# Mutations in a nanobody against a DUF7736 protein

The target, a DUF7736 domain-containing protein from Alphaproteobacteria: MDRLTTEQAAIIGAFTGIACGPFSDIHKLAEQRLGRPIWTHEFAIEGVIVQLREAVREDFLAICATPAPEGDGA

The starting nanobody, numbered sequentially along its chain: EVQLVESGGGLVQPGGSLRLSCAASGYIISTDETGWYRQAPGKGREFVAAIEKDGDTEYADSVKGRFTISRDNSKNTVYLQMNSLRAEDTAVYYCAALDLTGFLKTYWGQGTQVTVSS

Backbone model:
């Protein structure tokens, strides 16, 4: 089984709360998606976690739904 | 089996001091960030102070200069020294340890009541 990309691992971590890679990648993703600097202590606050989870929901579902690139014959 | 047990809360007059302790078991508090949060009646839980793995500290603006967070790794304990207490500091104070390694989980204590009454 191939390993996740850095981006996939961060998206999975942000949505599920289960880190598949270093927290620094999840933190960077959170700042990008929420559009502001975020302190580490903010991750203890439920509102920030909810905002992040919603911000990556579509990306997370895309990982789970259609991973294979081949077979795109039109 | 992570447990965080707060102590040191109580009733104090304005201008007084209290020292809160948070003793941890089942988790080494120097692993990641540990901090104090508080919740006043009818309000959401708010950040008070944090101490990072490397010992760097952060404080909410409302407590800067009055509160000091510290850590004793040999006792696996974090402290909050609260000076110049005001009525608005009245809240339940919670210790929290952020486990940012495997499960992105915050461990919370049961809370200790601090009441500042004139």
């Amino acid at each position: 089984m191939d390993r996740l990309t850095t981006e996939q691992a961060a998206i999975i971590g942000a949505f599920t709360g289960i880190a598949c890679g270093p927290f620094s990648d999840i933190h960077k993703l959170a700042e990008q998606r929420l559009g502001r600097p975020i302190w580490t202590h903010e991750f203890a606050i439920e509102g920030v976690i909810v905002q992040l989870r919603e911000a990556v929901r579509e990306d997370f579902l895309a990982i789970c739904a259609t991973p294979a690139p081949e077979g795109d014959g039109a | 089996e992570v447990q965080l047990v707060e102590s040191g809360g109580g009733l104090v007059q304005p201008g007084g001091s209290l020292r809160l302790s948070c003793a941890a078991s089942g988790y080494i508090i120097s692993t990641d960030e540990t901090g104090w949060y508080r919740q006043a009646p009818g309000k959401g839980r708010e950040f008070v102070a944090a101490i990072e793995k490397d010992g760097d500290t952060e404080y909410a603006d409302s407590v800067k200069g009055r509160f000091t967070i510290s850590r004793d790794n040999s006792k696996n304990t974090v402290y909050l020294q609260m000076n110049s207490l005001r009525a608005e500091d009245t809240a339940v104070y919670y210790c929290a340890a952020l486990d940012l390694t495997g499960f992105l989980k915050t461990y919370w204590g049961q809370g200790t009541q601090v009441t500042v009454s004139s």

All structures and changes in binding described here were predicted, not measured.

## Candidate 1

Leu100Thr + Phe103Gln + Thr106Trp, in the binder's CDR3 loop, was predicted to impair binding. Two hydrophobic side chains became polar and a small one became bulky. Neither this candidate nor the starting nanobody could be placed reliably on the target, so contacts offered no explanation. The starting sequence remained the template.

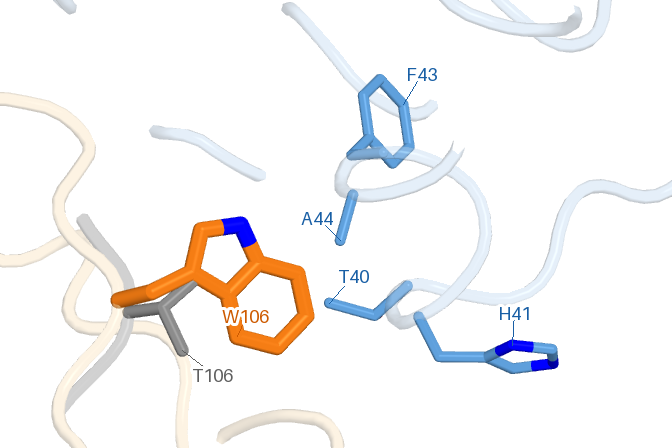
Thr106Trp near target Thr40, His41, Phe43 and Ala44, with the template overlaid on the candidate, the old side chain gray, the new one orange and target residues blue. The close-ups each come from a single predicted structure, whose polar contacts are dashed; the text follows the consensus of the predictions, so the two can differ.

## Candidate 2

Glu58Thr + Phe103Tyr + Thr106Ile left predicted binding about the same. A defined complex did emerge: Thr58 in CDR2 lay against target Trp39, while in CDR3 Tyr103 met target Gly13, Gly17, Ala19 and Ile26, and Ile106 met target Ala44. These plausible contacts brought no clear advantage, and the template was kept.

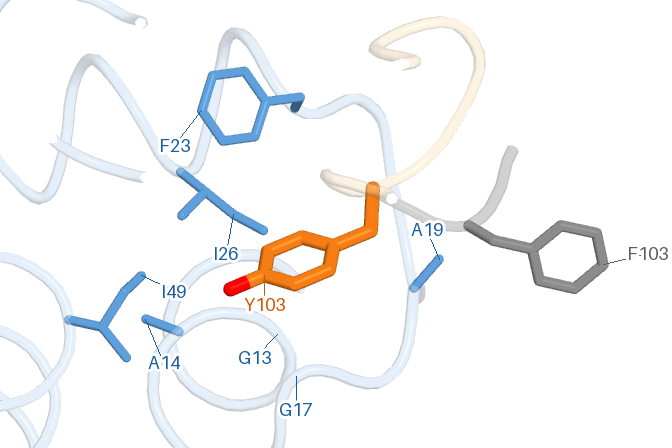
Phe103Tyr near target Gly13, Gly17, Ala19 and Ile26, with the template overlaid on the candidate.

## Candidate 3

With Glu33Tyr + Gly102Arg + Leu104Gly, predicted binding was essentially unchanged. CDR1 lost a negative charge, while CDR3 gained a positive one and had its glycine shifted along the loop. The binder's position was uncertain, and the mutations were set aside.

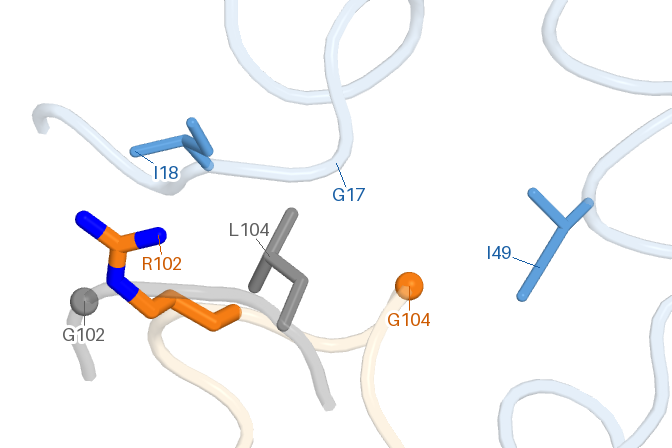
Leu104Gly + Gly102Arg near target Gly17, Ile18 and Ile49, with the template overlaid on the candidate.

## Candidate 4

Glu33Ile + Leu98Val + Leu100Ser made the nanobody less likely to bind, by the model. CDR1 gained a hydrophobic residue while two CDR3 leucines were shortened. Losing nonpolar surface in CDR3 may have mattered, but no dependable structure supported that inference.

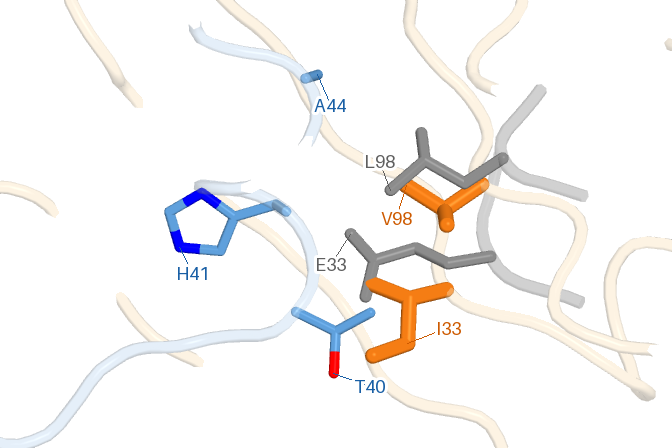
Glu33Ile + Leu98Val near target Thr40, His41 and Ala44.

## Candidate 5

Thr101Met had no appreciable effect on predicted binding. Replacing a short, polar CDR3 side chain with a longer, nonpolar one left the docking unresolved, and the template stayed as it was.

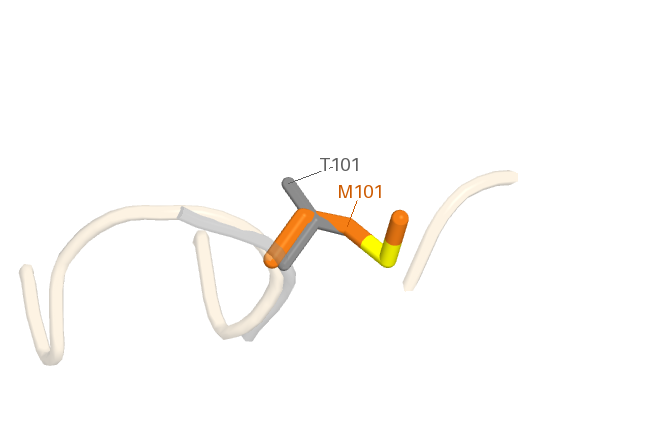
Thr101Met, with no target residue close enough to be drawn.

## Candidate 6

Glu58Asp + Leu98Val + Thr106Ser was predicted to destabilize the complex. Each mutation removed one carbon from a CDR2 or CDR3 side chain while preserving its general character. Without a reliable arrangement of the two proteins, the cost could not be traced to any contact.

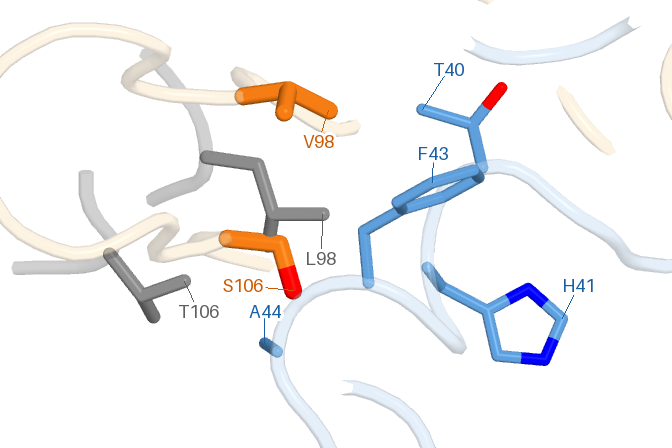
Leu98Val + Thr106Ser near target Thr40, His41, Phe43 and Ala44.

## Candidate 7

Glu33Gln, in CDR1, left the nanobody about as likely to bind, by the model. The neutral amide rested against target Thr40 and His41, both in a helix, and formed a hydrogen bond to the His41 backbone. Despite this better-defined placement, the candidate did not replace the template.

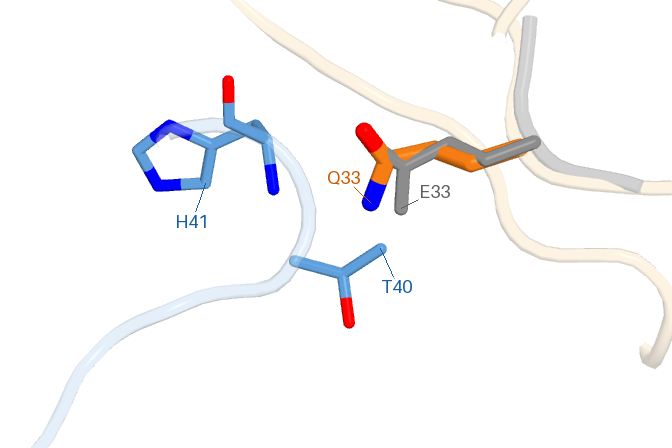
Glu33Gln beside target Thr40 and His41.

## Candidate 8

After Leu98Val + Leu100Val + Leu104Asn, predicted binding was reduced. Three CDR3 leucines gave way to smaller or more polar residues, and no trustworthy contacts emerged to explain the loss. Leu98Val had again appeared in an unfavorable candidate, although always alongside other mutations.

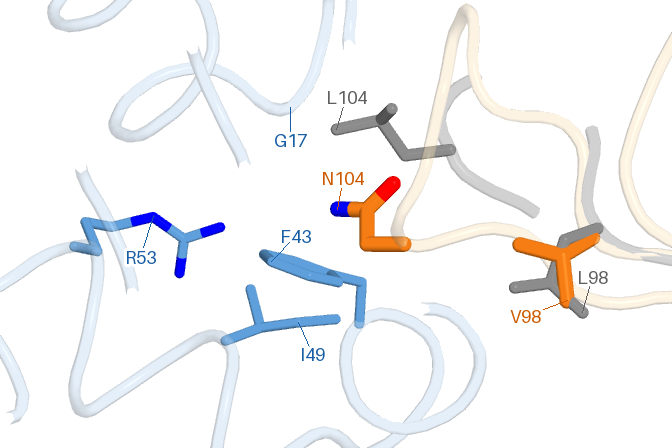
Leu104Asn + Leu98Val near target Gly17, Phe43, Ile49 and Arg53, with the template overlaid on the candidate.

## Candidate 9

Thr101Met + Gly102Arg + Leu104Gly was predicted to improve binding greatly, and this candidate became the template. CDR3, previously without a settled position on the target, now ran along a target loop. Binder Met101 formed a backbone-to-backbone hydrogen bond with target Ala19 and lay against Ala19 and Phe23. Binder Arg102 leaned on target Ile18, and the Gly104 backbone bonded to that of target Gly17.

Methionine and the aliphatic stem of arginine suit such nonpolar neighbors, and glycine may have let the two backbones approach closely. The gain seemed to depend on the combination: Thr101Met had been neutral alone, as had the other two mutations when accompanied by Glu33Tyr.

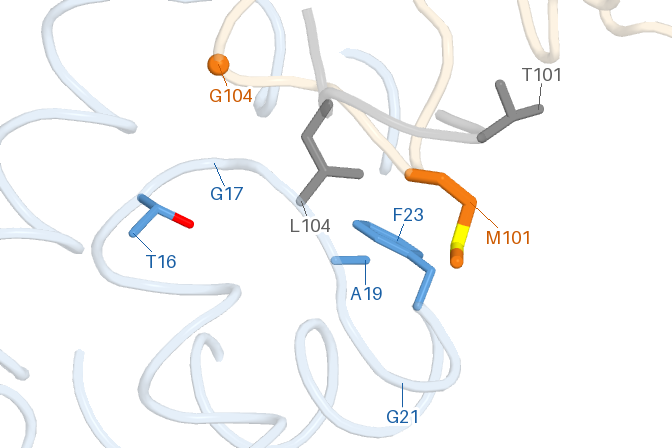
Leu104Gly + Thr101Met near target Gly17, Ala19 and Phe23, with the earlier binder overlaid on the candidate.

## Candidate 10

Glu58His + Leu100Tyr + Met101Tyr was predicted to destabilize the complex severely relative to the new template. Binder Glu58 had only grazed target Trp39 and His41, whereas Leu100 and Met101 had both rested on target Phe23. The candidate no longer docked convincingly. Adjacent rigid rings may have fitted poorly where aliphatic chains had served, although no mutation was isolated.

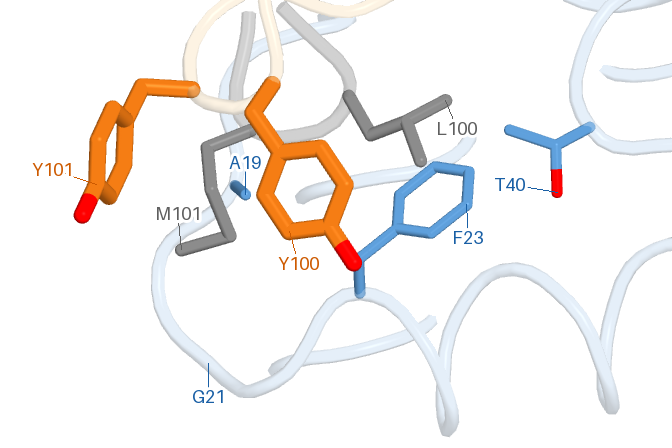
Met101Tyr + Leu100Tyr near target Ala19, Gly21, Phe23 and Thr40.

## Candidate 11

Leu100Arg + Met101Ile + Phe103Ser made the nanobody far less likely to bind, by the model. In the template, binder Phe103 sat among target Gly17, Phe23, Ile26, Phe43 and Ile49, a largely hydrophobic pocket. Serine could hardly fill that space, while position 100 gained a charge and position 101 a branch near the backbone. Any of these might explain why the defined complex was lost.

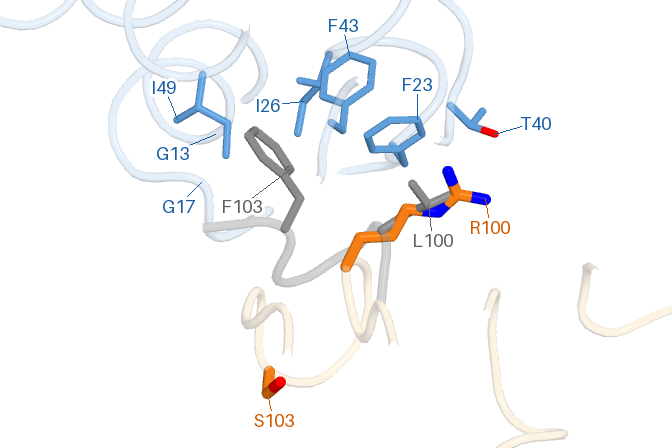
Phe103Ser + Leu100Arg near target Phe23, Ile26, Thr40 and Phe43, with the candidate overlaid on the template.

## Candidate 12

With Glu58Asp + Met101Phe + Thr106Met, predicted binding was sharply reduced. The binder's placement again became uncertain. Its residues 58 and 106 had made only marginal contact, so suspicion fell on the ring replacing Met101 beside target Ala19 and Phe23. That inference agreed with candidate 10, but neither candidate tested an aromatic residue there alone.

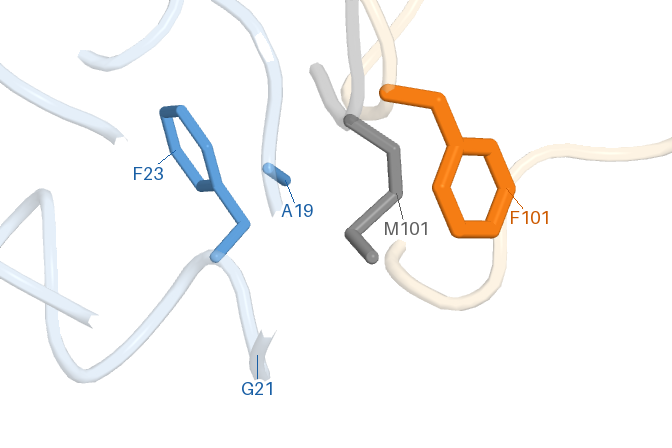
Met101Phe near target Ala19, Gly21 and Phe23.

## Candidate 13

Glu33Gln, made this time on the template from candidate 9, was predicted to improve binding and was carried forward. Binder Glu33 had formed a hydrogen bond to target Thr40; glutamine kept such a bond and also settled against target His41. A neutral amide is generally easier to bury than a carboxylate, which may explain the gain. The same mutation had been neutral in candidate 7, suggesting that it helped only once CDR3 was anchored.

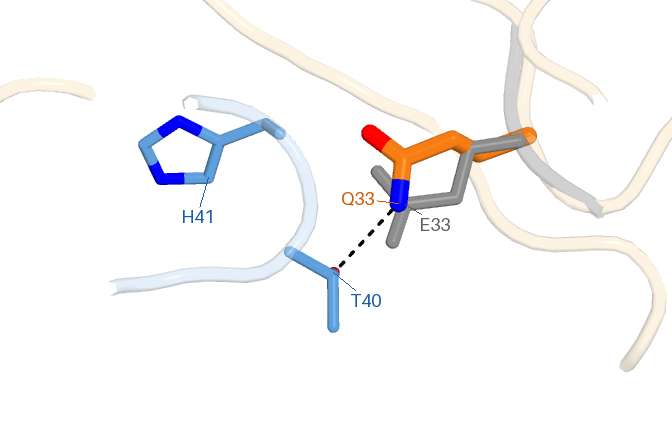
Glu33Gln beside target Thr40 and His41.

## Candidate 14

Glu52Leu + Leu98Met + Gly104Glu was predicted to impair binding greatly. Binder position 52, in CDR2, had no persistent contact before or after. Met98 reached target Phe43 in addition to Ala44, and Glu104 kept the backbone bond to target Gly17 while pressing against that residue. However, binder Met101 lost its contact with target Phe23. The new side chains may have shifted CDR3, gaining local contacts at the expense of a more useful one.

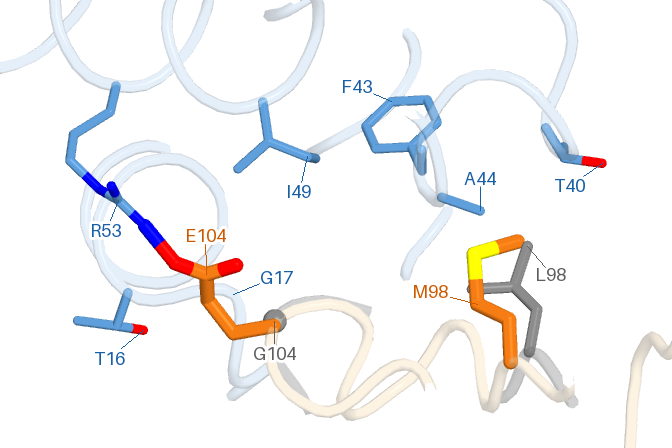
Leu98Met + Gly104Glu near target Gly17, Phe43, Ala44 and Arg53.

## Candidate 15

Thr57Ile left predicted binding effectively unchanged. Neither side chain at this CDR2 position engaged the target consistently, which probably accounted for the indifference. The template retained threonine.

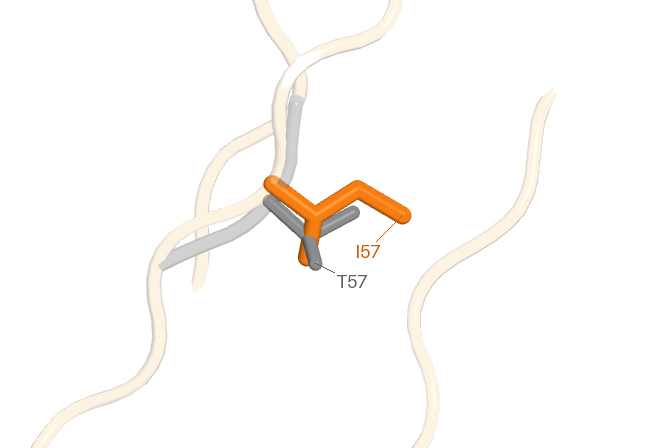
Thr57Ile, with no target residue close enough to be drawn.

## Candidate 16

Glu58Arg + Leu98Ile + Leu100Arg was predicted to destabilize the complex strongly. Locally, little seemed amiss: Arg58 lay on target Trp39, Ile98 met target His41 as well as Ala44, and Arg100 still touched target Phe23 and Thr40. Elsewhere, though, binder Gln33 lost its hydrogen bond to target Thr40, Met101 left target Phe23, and Arg102 left target Ile18. The cost apparently lay in disturbing neighbors that had not been mutated.

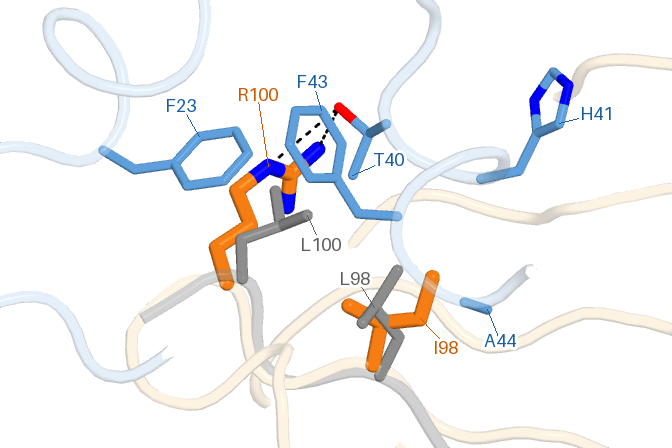
Leu98Ile + Leu100Arg near target Phe23, Thr40, His41 and Ala44.

## Candidate 17

Leu100Asp made the nanobody much less likely to bind, by the model. The leucine had spanned target Phe23 and Thr40, and with aspartate no reliable complex remained. This single mutation showed the position's importance directly. A short, charged side chain probably both gave up hydrophobic contact and resisted burial beside the target's aromatic ring.

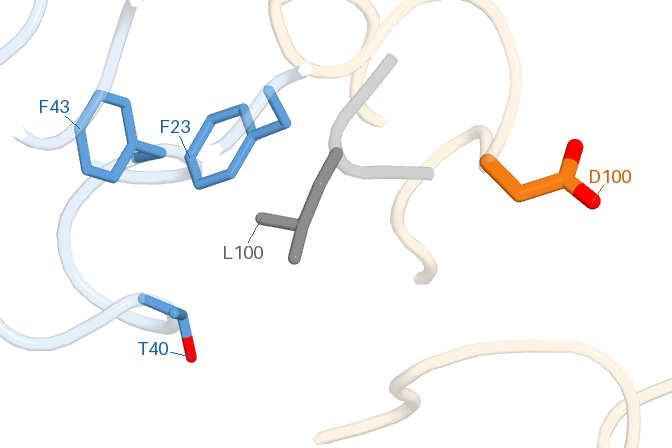
Leu100Asp near target Phe23, Thr40 and Phe43, with the candidate overlaid on the template.

## Candidate 18

With Thr31Arg + Gln33Leu + Met101Arg, predicted binding was reduced. In CDR1, position 31 made no lasting contact in either form, while Leu33 touched target Thr40 and His41 without glutamine's hydrogen bond. Arg101 kept the backbone bond to target Ala19 but lacked methionine's packing against Ala19 and Phe23.

Binder Tyr37 and Arg102 also lost contact with target Ile45 and Ile18, respectively. New contacts from binder Leu98 to target Thr40 and Phe43, and from Phe103 to target Gly13, evidently did not compensate.

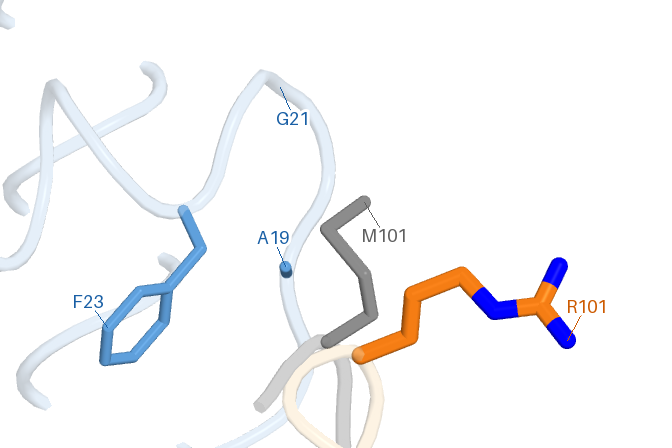
Met101Arg near target Ala19, Gly21 and Phe23.

## Candidate 19

Leu98Pro + Phe103Glu + Gly104Ala was predicted to impair binding severely. Binder Leu98 had touched target Ala44, and both Phe103 and Gly104 had bonded to the backbone of target Gly17; the candidate could not be positioned with confidence. A carboxylate in the hydrophobic pocket was a plausible cause, although proline and the loss of glycine could also have restricted the loop's shape.

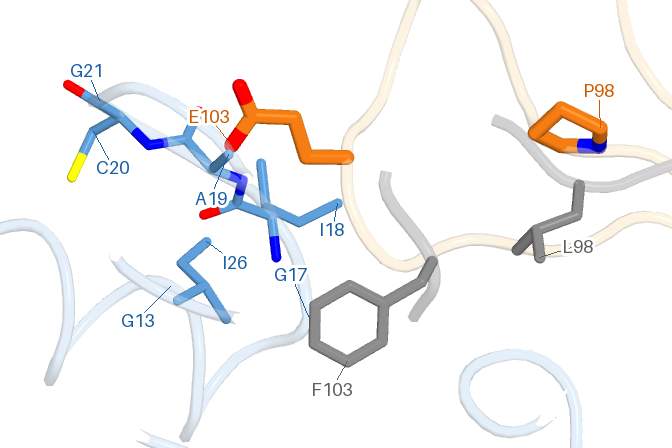
Phe103Glu + Leu98Pro near target Gly13, Gly17, Ala19 and Ile26, with the candidate overlaid on the template.

## The final design and what the target favors

Candidate 13, carrying Glu33Gln + Thr101Met + Gly102Arg + Leu104Gly, was the best overall. By the model, it was far more likely to bind than the starting nanobody, although its interface was predicted with only moderate confidence.

Its sequence: EVQLVESGGGLVQPGGSLRLSCAASGYIISTDQTGWYRQAPGKGREFVAAIEKDGDTEYADSVKGRFTISRDNSKNTVYLQMNSLRAEDTAVYYCAALDLMRFGKTYWGQGTQVTVSS

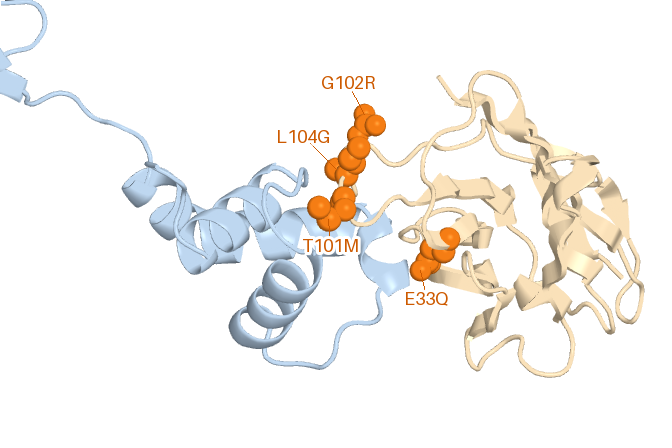
The final complex, with the target pale blue, the binder pale orange and side chains that differ from the start as orange spheres.

The predictions favored a CDR3 that paired its backbone with the target's Gly17–Ala19 loop and presented hydrophobic side chains to the nearby helices. That meant an aromatic Phe103 in the pocket lined by target Phe23, Ile26, Phe43 and Ile49, with aliphatic Leu100 and flexible Met101 on target Phe23. The long Arg102 over target Ile18 and a glycine at 104 were favored as a set with Met101.

Around this core, the predictions preferred a neutral hydrogen-bonding residue at binder position 33, facing target Thr40 and His41. Binder Leu98 and the framework residues Tyr37, Phe47 and Trp108 together covered target His41, Ala44 and Ile45, although the framework was never varied.

The clearest thing to avoid was aspartate at position 100. Within combined mutations, the predictions also disfavored other replacements of Leu100 or Leu98, aromatic, branched or charged residues in place of Met101, nonaromatic polar residues at 103, and replacements of Gly104. Added contacts brought no predicted benefit when established ones were lost.